User: The target is an HPr domain-containing protein from Lentisphaerota.

Target sequence: MLERKVVIRNQAGIHCRPSSMILMAAQEFPGCRFKVTSRNGDSDLTSILSLISLGLERGNEVTITADGAEEEAAMEKIAHLFSFEFDFPRE

Starting minibinder: SALFNENEGGVSAKKRISTLRRLLRYVRKMPGNDKPEIRRAARFLERIATRLARKYKKGLPTRKDAKKADAAAMKLVKAIIKAEN

The predicted pose of the binder on its target:
């Protein structure tokens, strides 16, 4: 089991597009279980509604746990997406 | 937020209902909300939210109801993303 703290950097937080991308990334690792904990609740990354419901904004911190098959690769991808700046497209 | 207070293991029906309603409010304010794909997905999601809320008051929602709500939400989210291009 791996645990990592990540700060949300996206200007609009974790809304529709970031939530969709995070959920799809979690599905790439079916043997890995996730838990994302925030001050407003937690999500296991199996429900788009649970993730959106956290209301994560830029500057919020979450604690991510990944436990199972390929947990290191899974953590790296999921943590990256939570901190990614989706709202700064350059093209 | 008070809308997301039920943290018993998985995602509660109450949390799903409130989040579905927030997505509908978002759609009503977004540019391009008159596109057919968004209108269809929003109408379907609204029906699911209403049914889930009714079942929740009776203590009857099932895992299938939750999965249907998540699928409806994902379909609407994908339509929103496509409209934003």
């Amino acid at each position: 089991m791996l645990e990592r703290k990540v700060v949300i950097r996206n200007q609009a937080g974790i809304h529709c597009r970031p939530s969709s991308m995070i959920l799809m990334a979690a599905q790439e690792f079916p043997g890995c279980r996730f838990k994302v904990t925030s001050r407003n609740g937690d999500s296991d990354l199996t429900s788009i509604l649970s993730l959106i419901s956290l209301g994560l904004e830029r500057g919020n911190e979450v604690t991510i746990t990944a436990d199972g098959a390929e947990e290191e690769a899974a953590m790296e991808k999921i943590a990256h997406l939570f901190s990614f700046e989706f709202d700064f497209p350059r093209e | 937020s008070a809308l997301f207070n039920e943290n018993e293991g998985g995602v509660s029906a109450k949390k799903r209902i409130s989040t579905l309603r927030r997505l509908l409010r978002y759609v009503r304010k977004m540019p391009g909300n008159d596109k057919p794909e968004i209108r269809r997905a929003a109408r379907f999601l609204e029906r699911i939210a209403t049914r889930l809320a009714r079942k929740y008051k009776k203590g009857l929602p099932t895992r299938k109801d939750a999965k249907k709500a998540d699928a409806a939400a994902m379909k609407l989210v994908k339509a929103i993303i496509k409209a934003e291009n």

Model: All structures and binding outcomes here are predictions, with no measurements behind them.

User: What happens on swapping the binder's Met74 to Ile, in helix 3?

Model: The design is predicted to bind more weakly. Met74 lies against the target's Leu23 and Ile48, whereas Ile keeps only Ile48. The binder repositions, bringing its Val77 against target Ile48 too. The shorter, branched side chain probably lacks methionine's reach, and the starting sequence remains the working design.

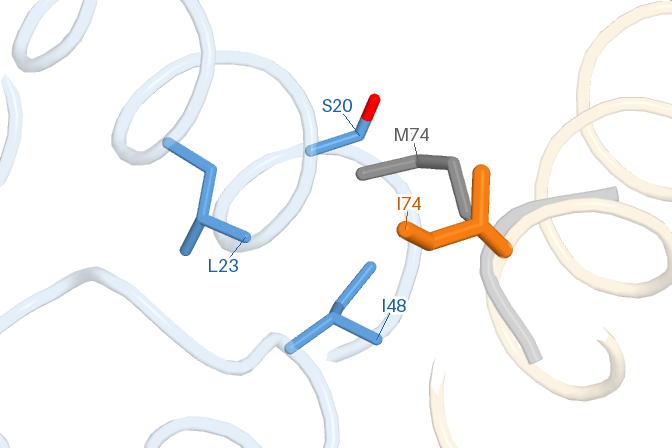
Met74 to Ile, with the old side chain gray, the new one orange, and target Ser20, Leu23 and Ile48 blue. These views use one predicted model apiece and draw its polar contacts as dashes; the discussion ignores those that don't recur across predictions.

User: And Val11 to Ile, in the binder's loop before helix 1?

Model: This swap is expected to enhance affinity. Valine meets only target Ser50, while isoleucine also reaches Leu49, plausibly covering more hydrophobic surface with its extra carbon. Elsewhere, binder Leu23 gains target Ile52, and binder Met74 loses target Leu23. Ile11 joins the working design.

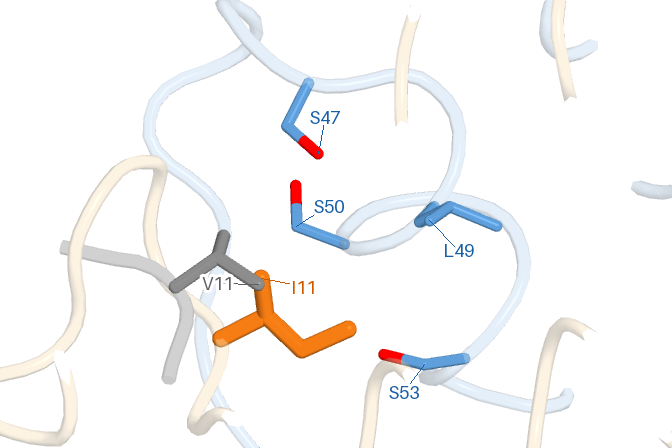
Val11 to Ile, beside target Ser47, Leu49, Ser50 and Ser53.

User: What about Gly9 to His in that loop, with Asp70 to Ser and Ile81 to Gln in helix 3?

Model: The binder is predicted to bind far more weakly and cannot be placed reliably. Beforehand, the Gly9 backbone hydrogen-bonds to target Ser50, Asp70 bonds to target Ser47, and Ile81 rests against target Arg17. Disturbing any of these could contribute.

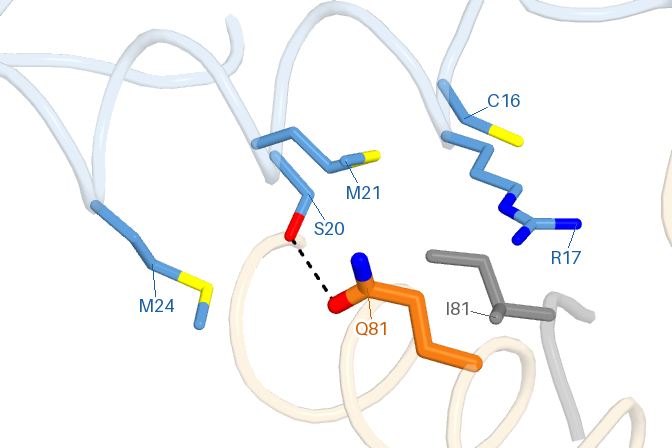
Ile81 to Gln, near target Cys16, Arg17 and Ser20.

User: How does Asp70 to Ala fare alone?

Model: It is expected to reduce affinity sharply. Aspartate sits against target Ser47 and hydrogen-bonds to it, but alanine only grazes that serine, Ile48 and Leu49. Losing the bond is the likely cost, even though binder Ile11 picks up target Ser53.

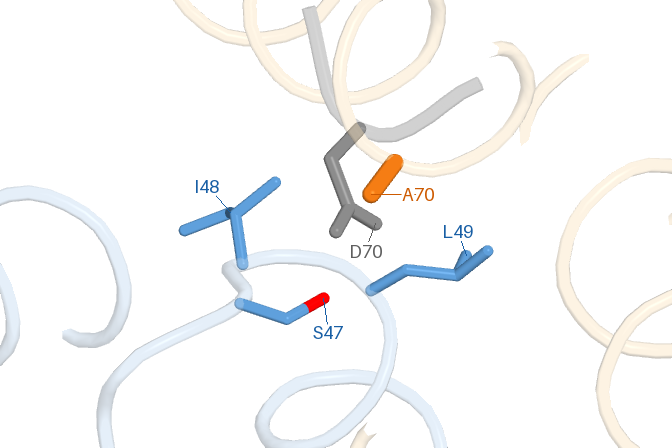
Asp70 to Ala, facing target Ser47, Ile48 and Leu49.

User: What of the binder's Leu23 to Ile, in helix 1?

Model: This design is predicted to bind more weakly. Isoleucine retains target Ile52 and adds Cys16, while binder Asp70 gains target Leu49, so the contacts do not explain the decline.

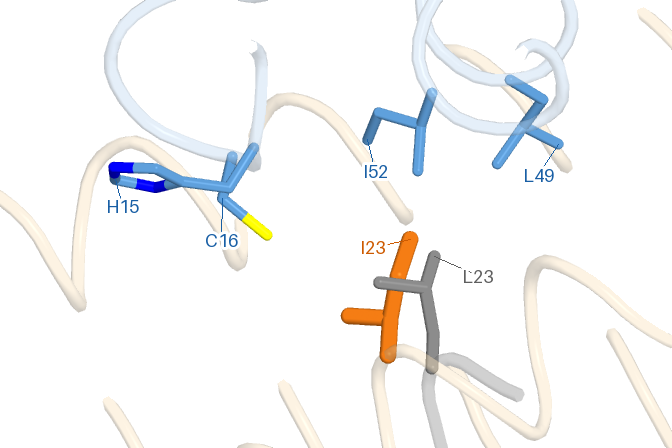
Binder Leu23 to Ile, among target His15, Cys16, Leu49 and Ile52.

User: And the same Leu23 to Glu?

Model: That is expected to reduce affinity greatly. Glutamate touches target His15 and Cys16 as well as Ile52, and a charge may be poorly tolerated beside that hydrophobic side chain. The binder moves: its Ile11 trades target Leu49 and Ser50 for Ser53 and Leu54, its Lys15 leaves target Ser53, and its Gly9 forms a backbone hydrogen bond with target Asp42.

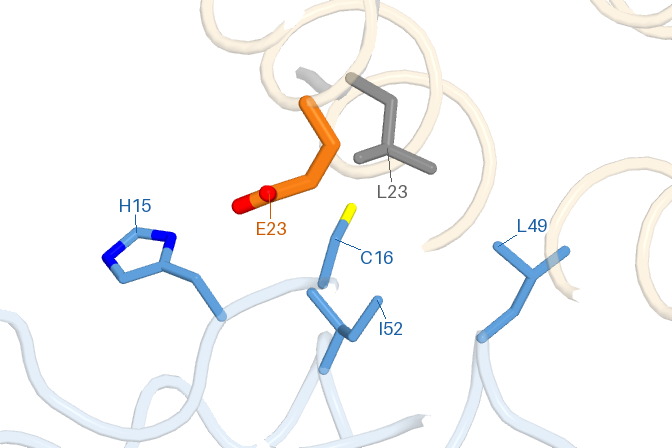
Binder Leu23 to Glu, with target His15, Cys16, Leu49 and Ile52.

User: Suppose helix 1 takes Lys15 to Thr and Thr19 to Ser, and the binder's tail takes Asn85 to Glu?

Model: The result is predicted to bind much more weakly. Lys15 hydrogen-bonds to the target's Asn40 backbone and leans on its Ser53, whereas threonine merely brushes Ser53. Ser19 keeps target Leu49 but drops Ile52 and Ser53, and position 85 stays marginal. Binder Leu23 and Tyr26 also lose target Ile52 and His15, respectively. Smaller side chains may loosen this helix's fit, though no swap is isolated.

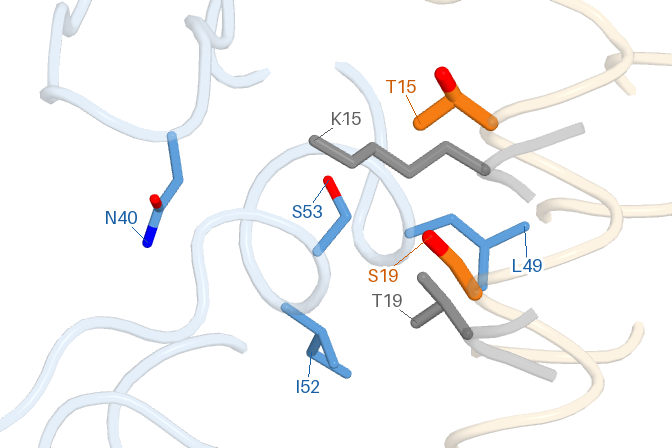
Thr19 to Ser and Lys15 to Thr, near target Asn40, Leu49, Ile52 and Ser53.

User: What does Ala69 to Val do in the binder's helix 3?

Model: It is expected to reduce affinity. Either residue only skims target Leu49, yet binder Leu23 and Tyr26 again lose their partners. The added bulk perhaps nudges helix 1.

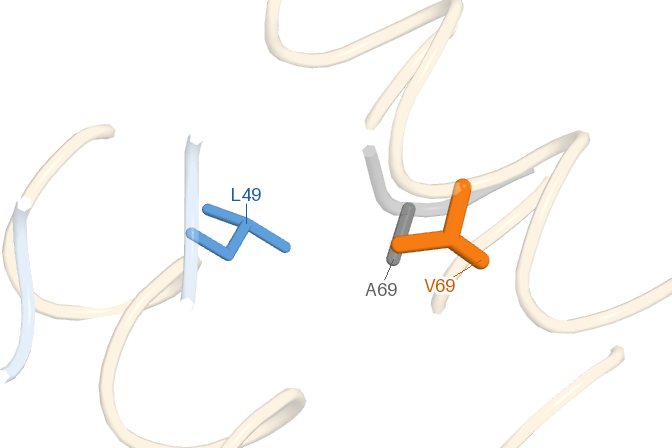
Ala69 to Val, next to target Leu49.

User: And Leu45 to Ala, in the binder's helix 2?

Model: This design is predicted to bind more tightly. Neither residue consistently touches the target, but binder Ile80 and Ile81 both gain target Cys16, suggesting an indirect adjustment of helix 3. The working design now carries Ile11 and Ala45.

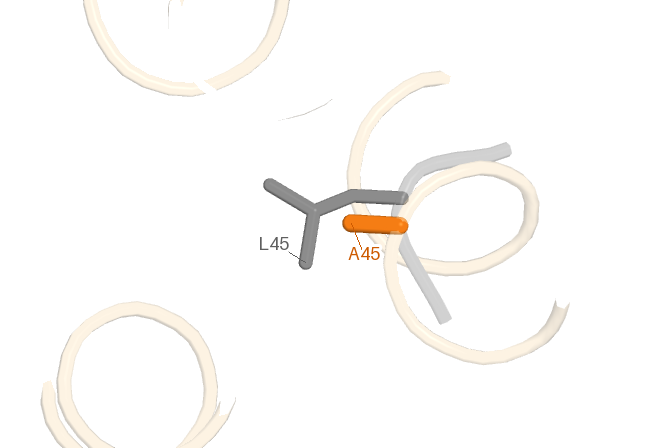
Leu45 to Ala, with no target residue close enough to draw.

User: How about Thr19 to Val, plus Ile80 to Phe and Ile81 to Lys in helix 3?

Model: Together they are expected to reduce affinity substantially. Val19 preserves threonine's contacts, but Phe80 loses target Cys16, and Lys81 gives up target Cys16 and Arg17 for a faint touch on Met24. Binder Leu23 and Val77 gain contacts without compensating. The helix 3 losses look responsible, although Val19 cannot be cleared.

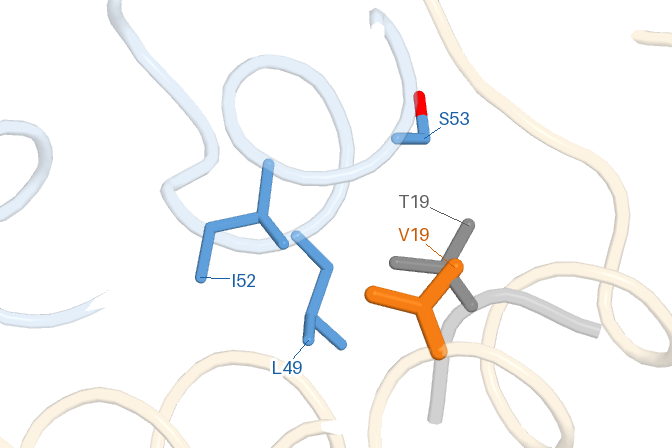
Thr19 to Val, against target Leu49, Ile52 and Ser53.

User: What follows from Ile11 to Ser, Asp70 to Tyr and Asn85 to Met?

Model: The binder is predicted to bind far more weakly. Ser11 loses target Leu49 and Ser50, Tyr70 exchanges the hydrogen bond to target Ser47 for contact with Leu49, and Met85 lacks the bond Asn85 makes to target Arg17 in the working design. The binder settles differently, its Arg22 reaching target Gly55 while its Arg16 and Thr19 shed contacts. Lost packing and lost hydrogen bonds may both matter.

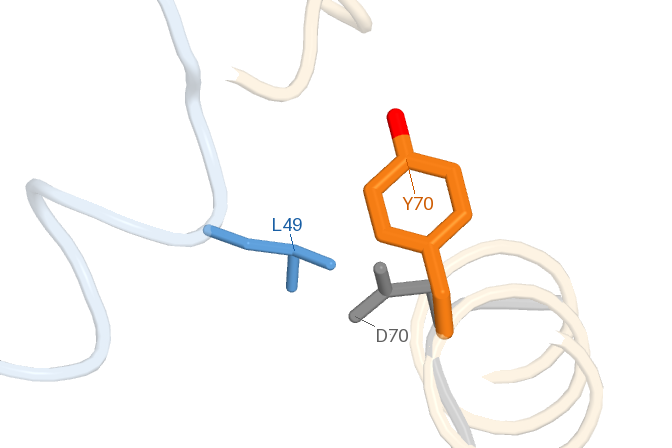
Asp70 to Tyr near target Leu49, with the old binder overlaid on the new pose.

User: And Asn7 to Val, in the binder's opening loop?

Model: Predicted affinity is essentially unchanged. Neither side chain holds a lasting contact with the target, and the working design keeps Asn7.

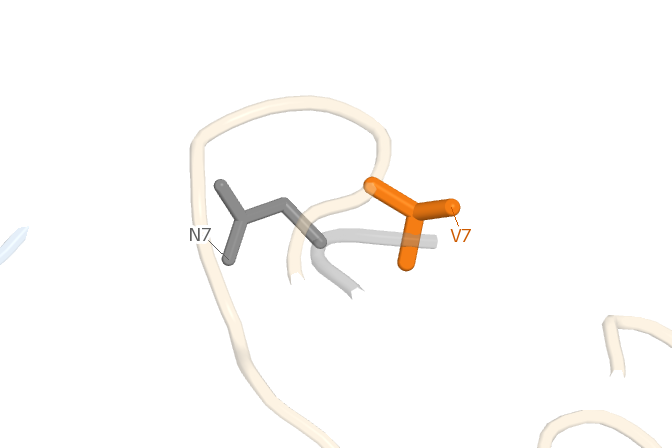
Asn7 to Val, with no target residue in drawing range.

User: What about Ile38 to Val in helix 2, with Lys78 to Leu and Ile81 to Val in helix 3?

Model: This combination is expected to enhance affinity. Position 38 stays off the interface, Leu78 lightly brushes target Ser20 where lysine has no regular partner, and Val81 retains target Cys16 and Arg17. Binder Met74 gains target Ser20, so helix 3 may sit more snugly. No single swap can take the credit, and all three enter the working design.

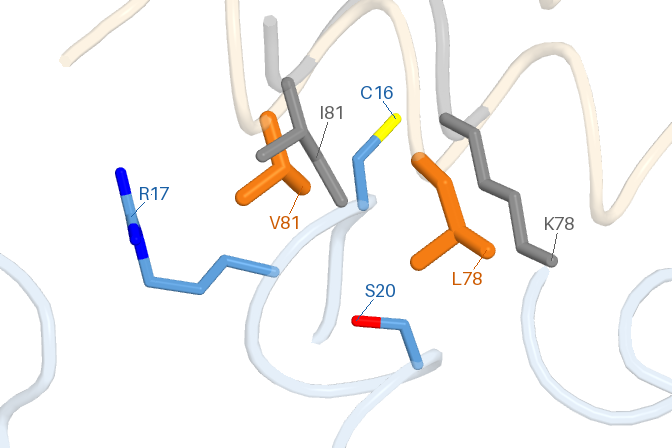
Ile81 to Val and Lys78 to Leu, beside target Cys16, Arg17 and Ser20.

User: How do Tyr26 to Phe in helix 1, Met74 to Phe and Asn85 to Leu fare?

Model: That design is predicted to bind more weakly. Phe26 keeps target His15, Phe74 keeps target Ser20, Met24 and Ile48, and Leu85 loses a glancing touch on target Arg17. Binder Val77 gains target Ile48, but binder Ile80 and Val81 come away from target Cys16, which may explain the decline.

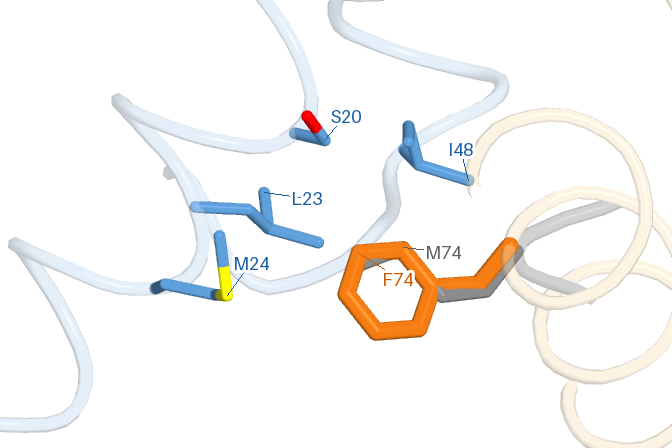
Met74 to Phe, among target Ser20, Leu23, Met24 and Ile48.

User: And Gly9 to Leu, with Thr19 to Tyr and Arg22 to Thr in helix 1?

Model: These swaps are expected to reduce affinity severely. Leu9 reaches target Lys35 and Asp44, where glycine makes only light contacts. However, Tyr19 keeps just target Ser53, and Thr22 loses arginine's hydrogen bond to the target's Ile52 backbone. Binder Lys15, Leu20 and Leu23 also lose contact, possibly because the bulky tyrosine props the helix away.

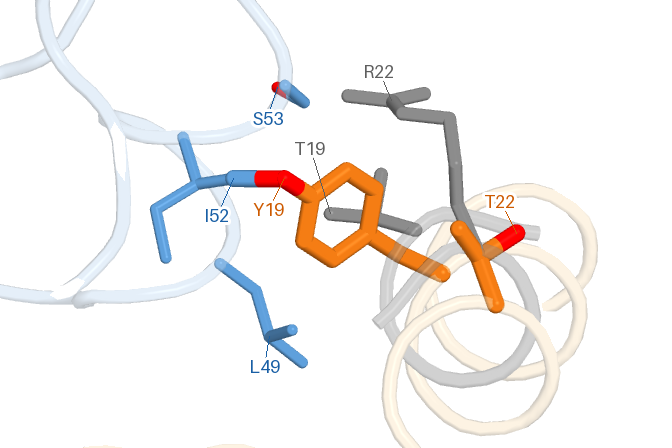
Thr19 to Tyr and Arg22 to Thr, facing target Leu49, Ile52 and Ser53.

User: What if the binder takes Leu23 to Tyr, Tyr26 to Asn and Asp70 to Gln?

Model: It is predicted to bind much more weakly, with no dependable bound arrangement. The original residues engage target Ile52, His15 and Ser47, respectively, and the swaps' effects cannot be separated.

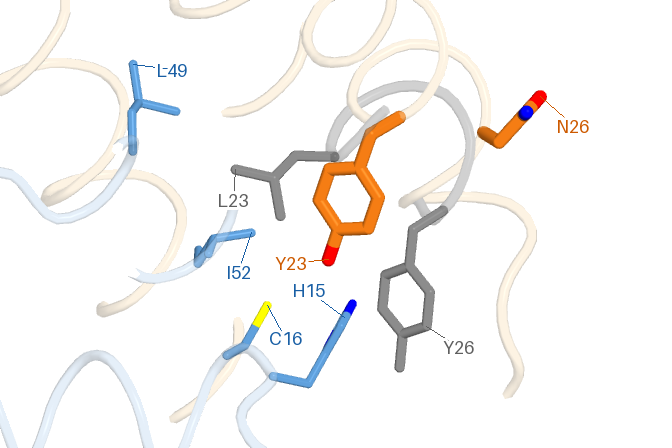
Binder Leu23 to Tyr and Tyr26 to Asn, overlaid on the earlier pose near target His15, Cys16, Leu49 and Ile52.

User: What about Phe4 to Gln, in the binder's opening loop?

Model: Affinity is expected to stay about level. Neither residue engages the target consistently, and Phe4 stays.

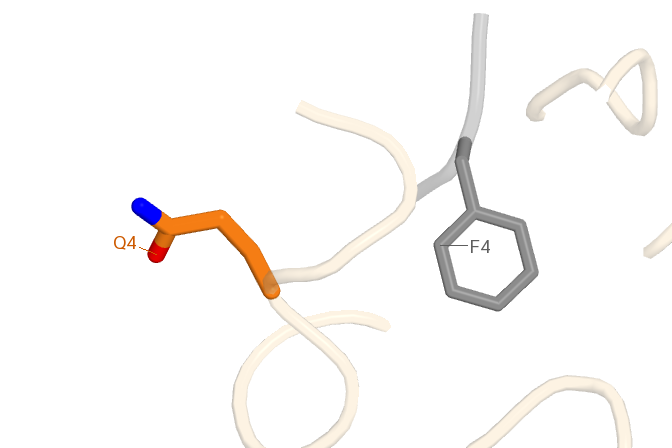
Phe4 to Gln, with the old binder overlaid on the new pose and no target residue nearby.

User: And Thr19 to His, Asp70 to Ser and Leu78 to Thr?

Model: This design is predicted to bind far more weakly, and its placement is too uncertain to read new contacts. Histidine may crowd threonine's site on target Leu49, Ile52 and Ser53, and serine may fall short of target Ser47. Leu78 has only its slight touch on target Ser20 to lose.

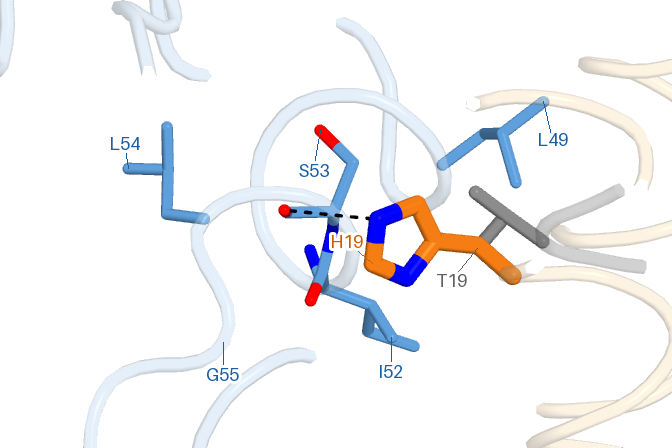
Thr19 to His, near target Leu49, Ile52 and Ser53.

User: Which design is best overall?

Model: The working design carrying Val11 to Ile, Ile38 to Val, Leu45 to Ala, Lys78 to Leu and Ile81 to Val. It is predicted to bind far more tightly than the start, with a confidently modelled interface.

Its sequence: SALFNENEGGISAKKRISTLRRLLRYVRKMPGNDKPEVRRAARFAERIATRLARKYKKGLPTRKDAKKADAAAMKLVLAIVKAEN

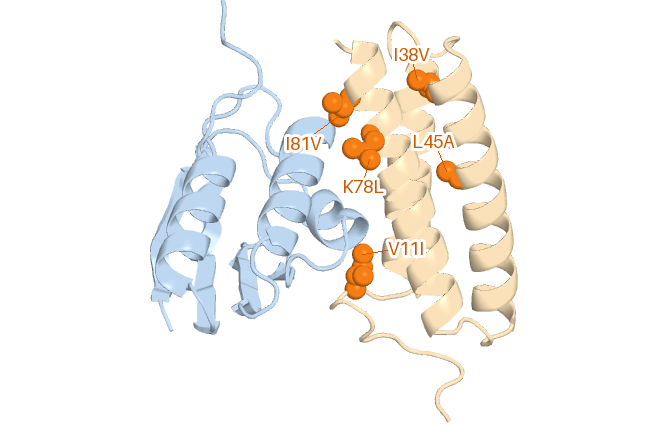
The final complex, with the target pale blue, the binder pale orange and the changed side chains as orange spheres.

User: What does this target want from a binder?

Model: The predictions favor close, moderately sized packing around the target's Leu49, Ile52 and Ser53. The binder supplies it through Ile11, a compact Thr19, Leu20, Leu23 and Ala73, flanked by the long side chains of Lys15 and Arg16. Along helix 3, they favor flexible Met74 against target Ser20, Met24 and Ile48, and aliphatic residues at binder positions 77, 80 and 81 over target Cys16.

Among polar contacts, binder Asp70 bonding to target Ser47 has the clearest support. Binder Arg22 at the target's Ile52 backbone and Tyr26 on target His15 are less certain, since neither is swapped alone.

The predictions argue against removing the binder's Asp70, putting Glu or Ile at 23, or placing Val at 69 or Ile at 74. More tentatively, from combined swaps, they disfavor shrinking or enlarging Thr19 and making position 11 or 81 polar.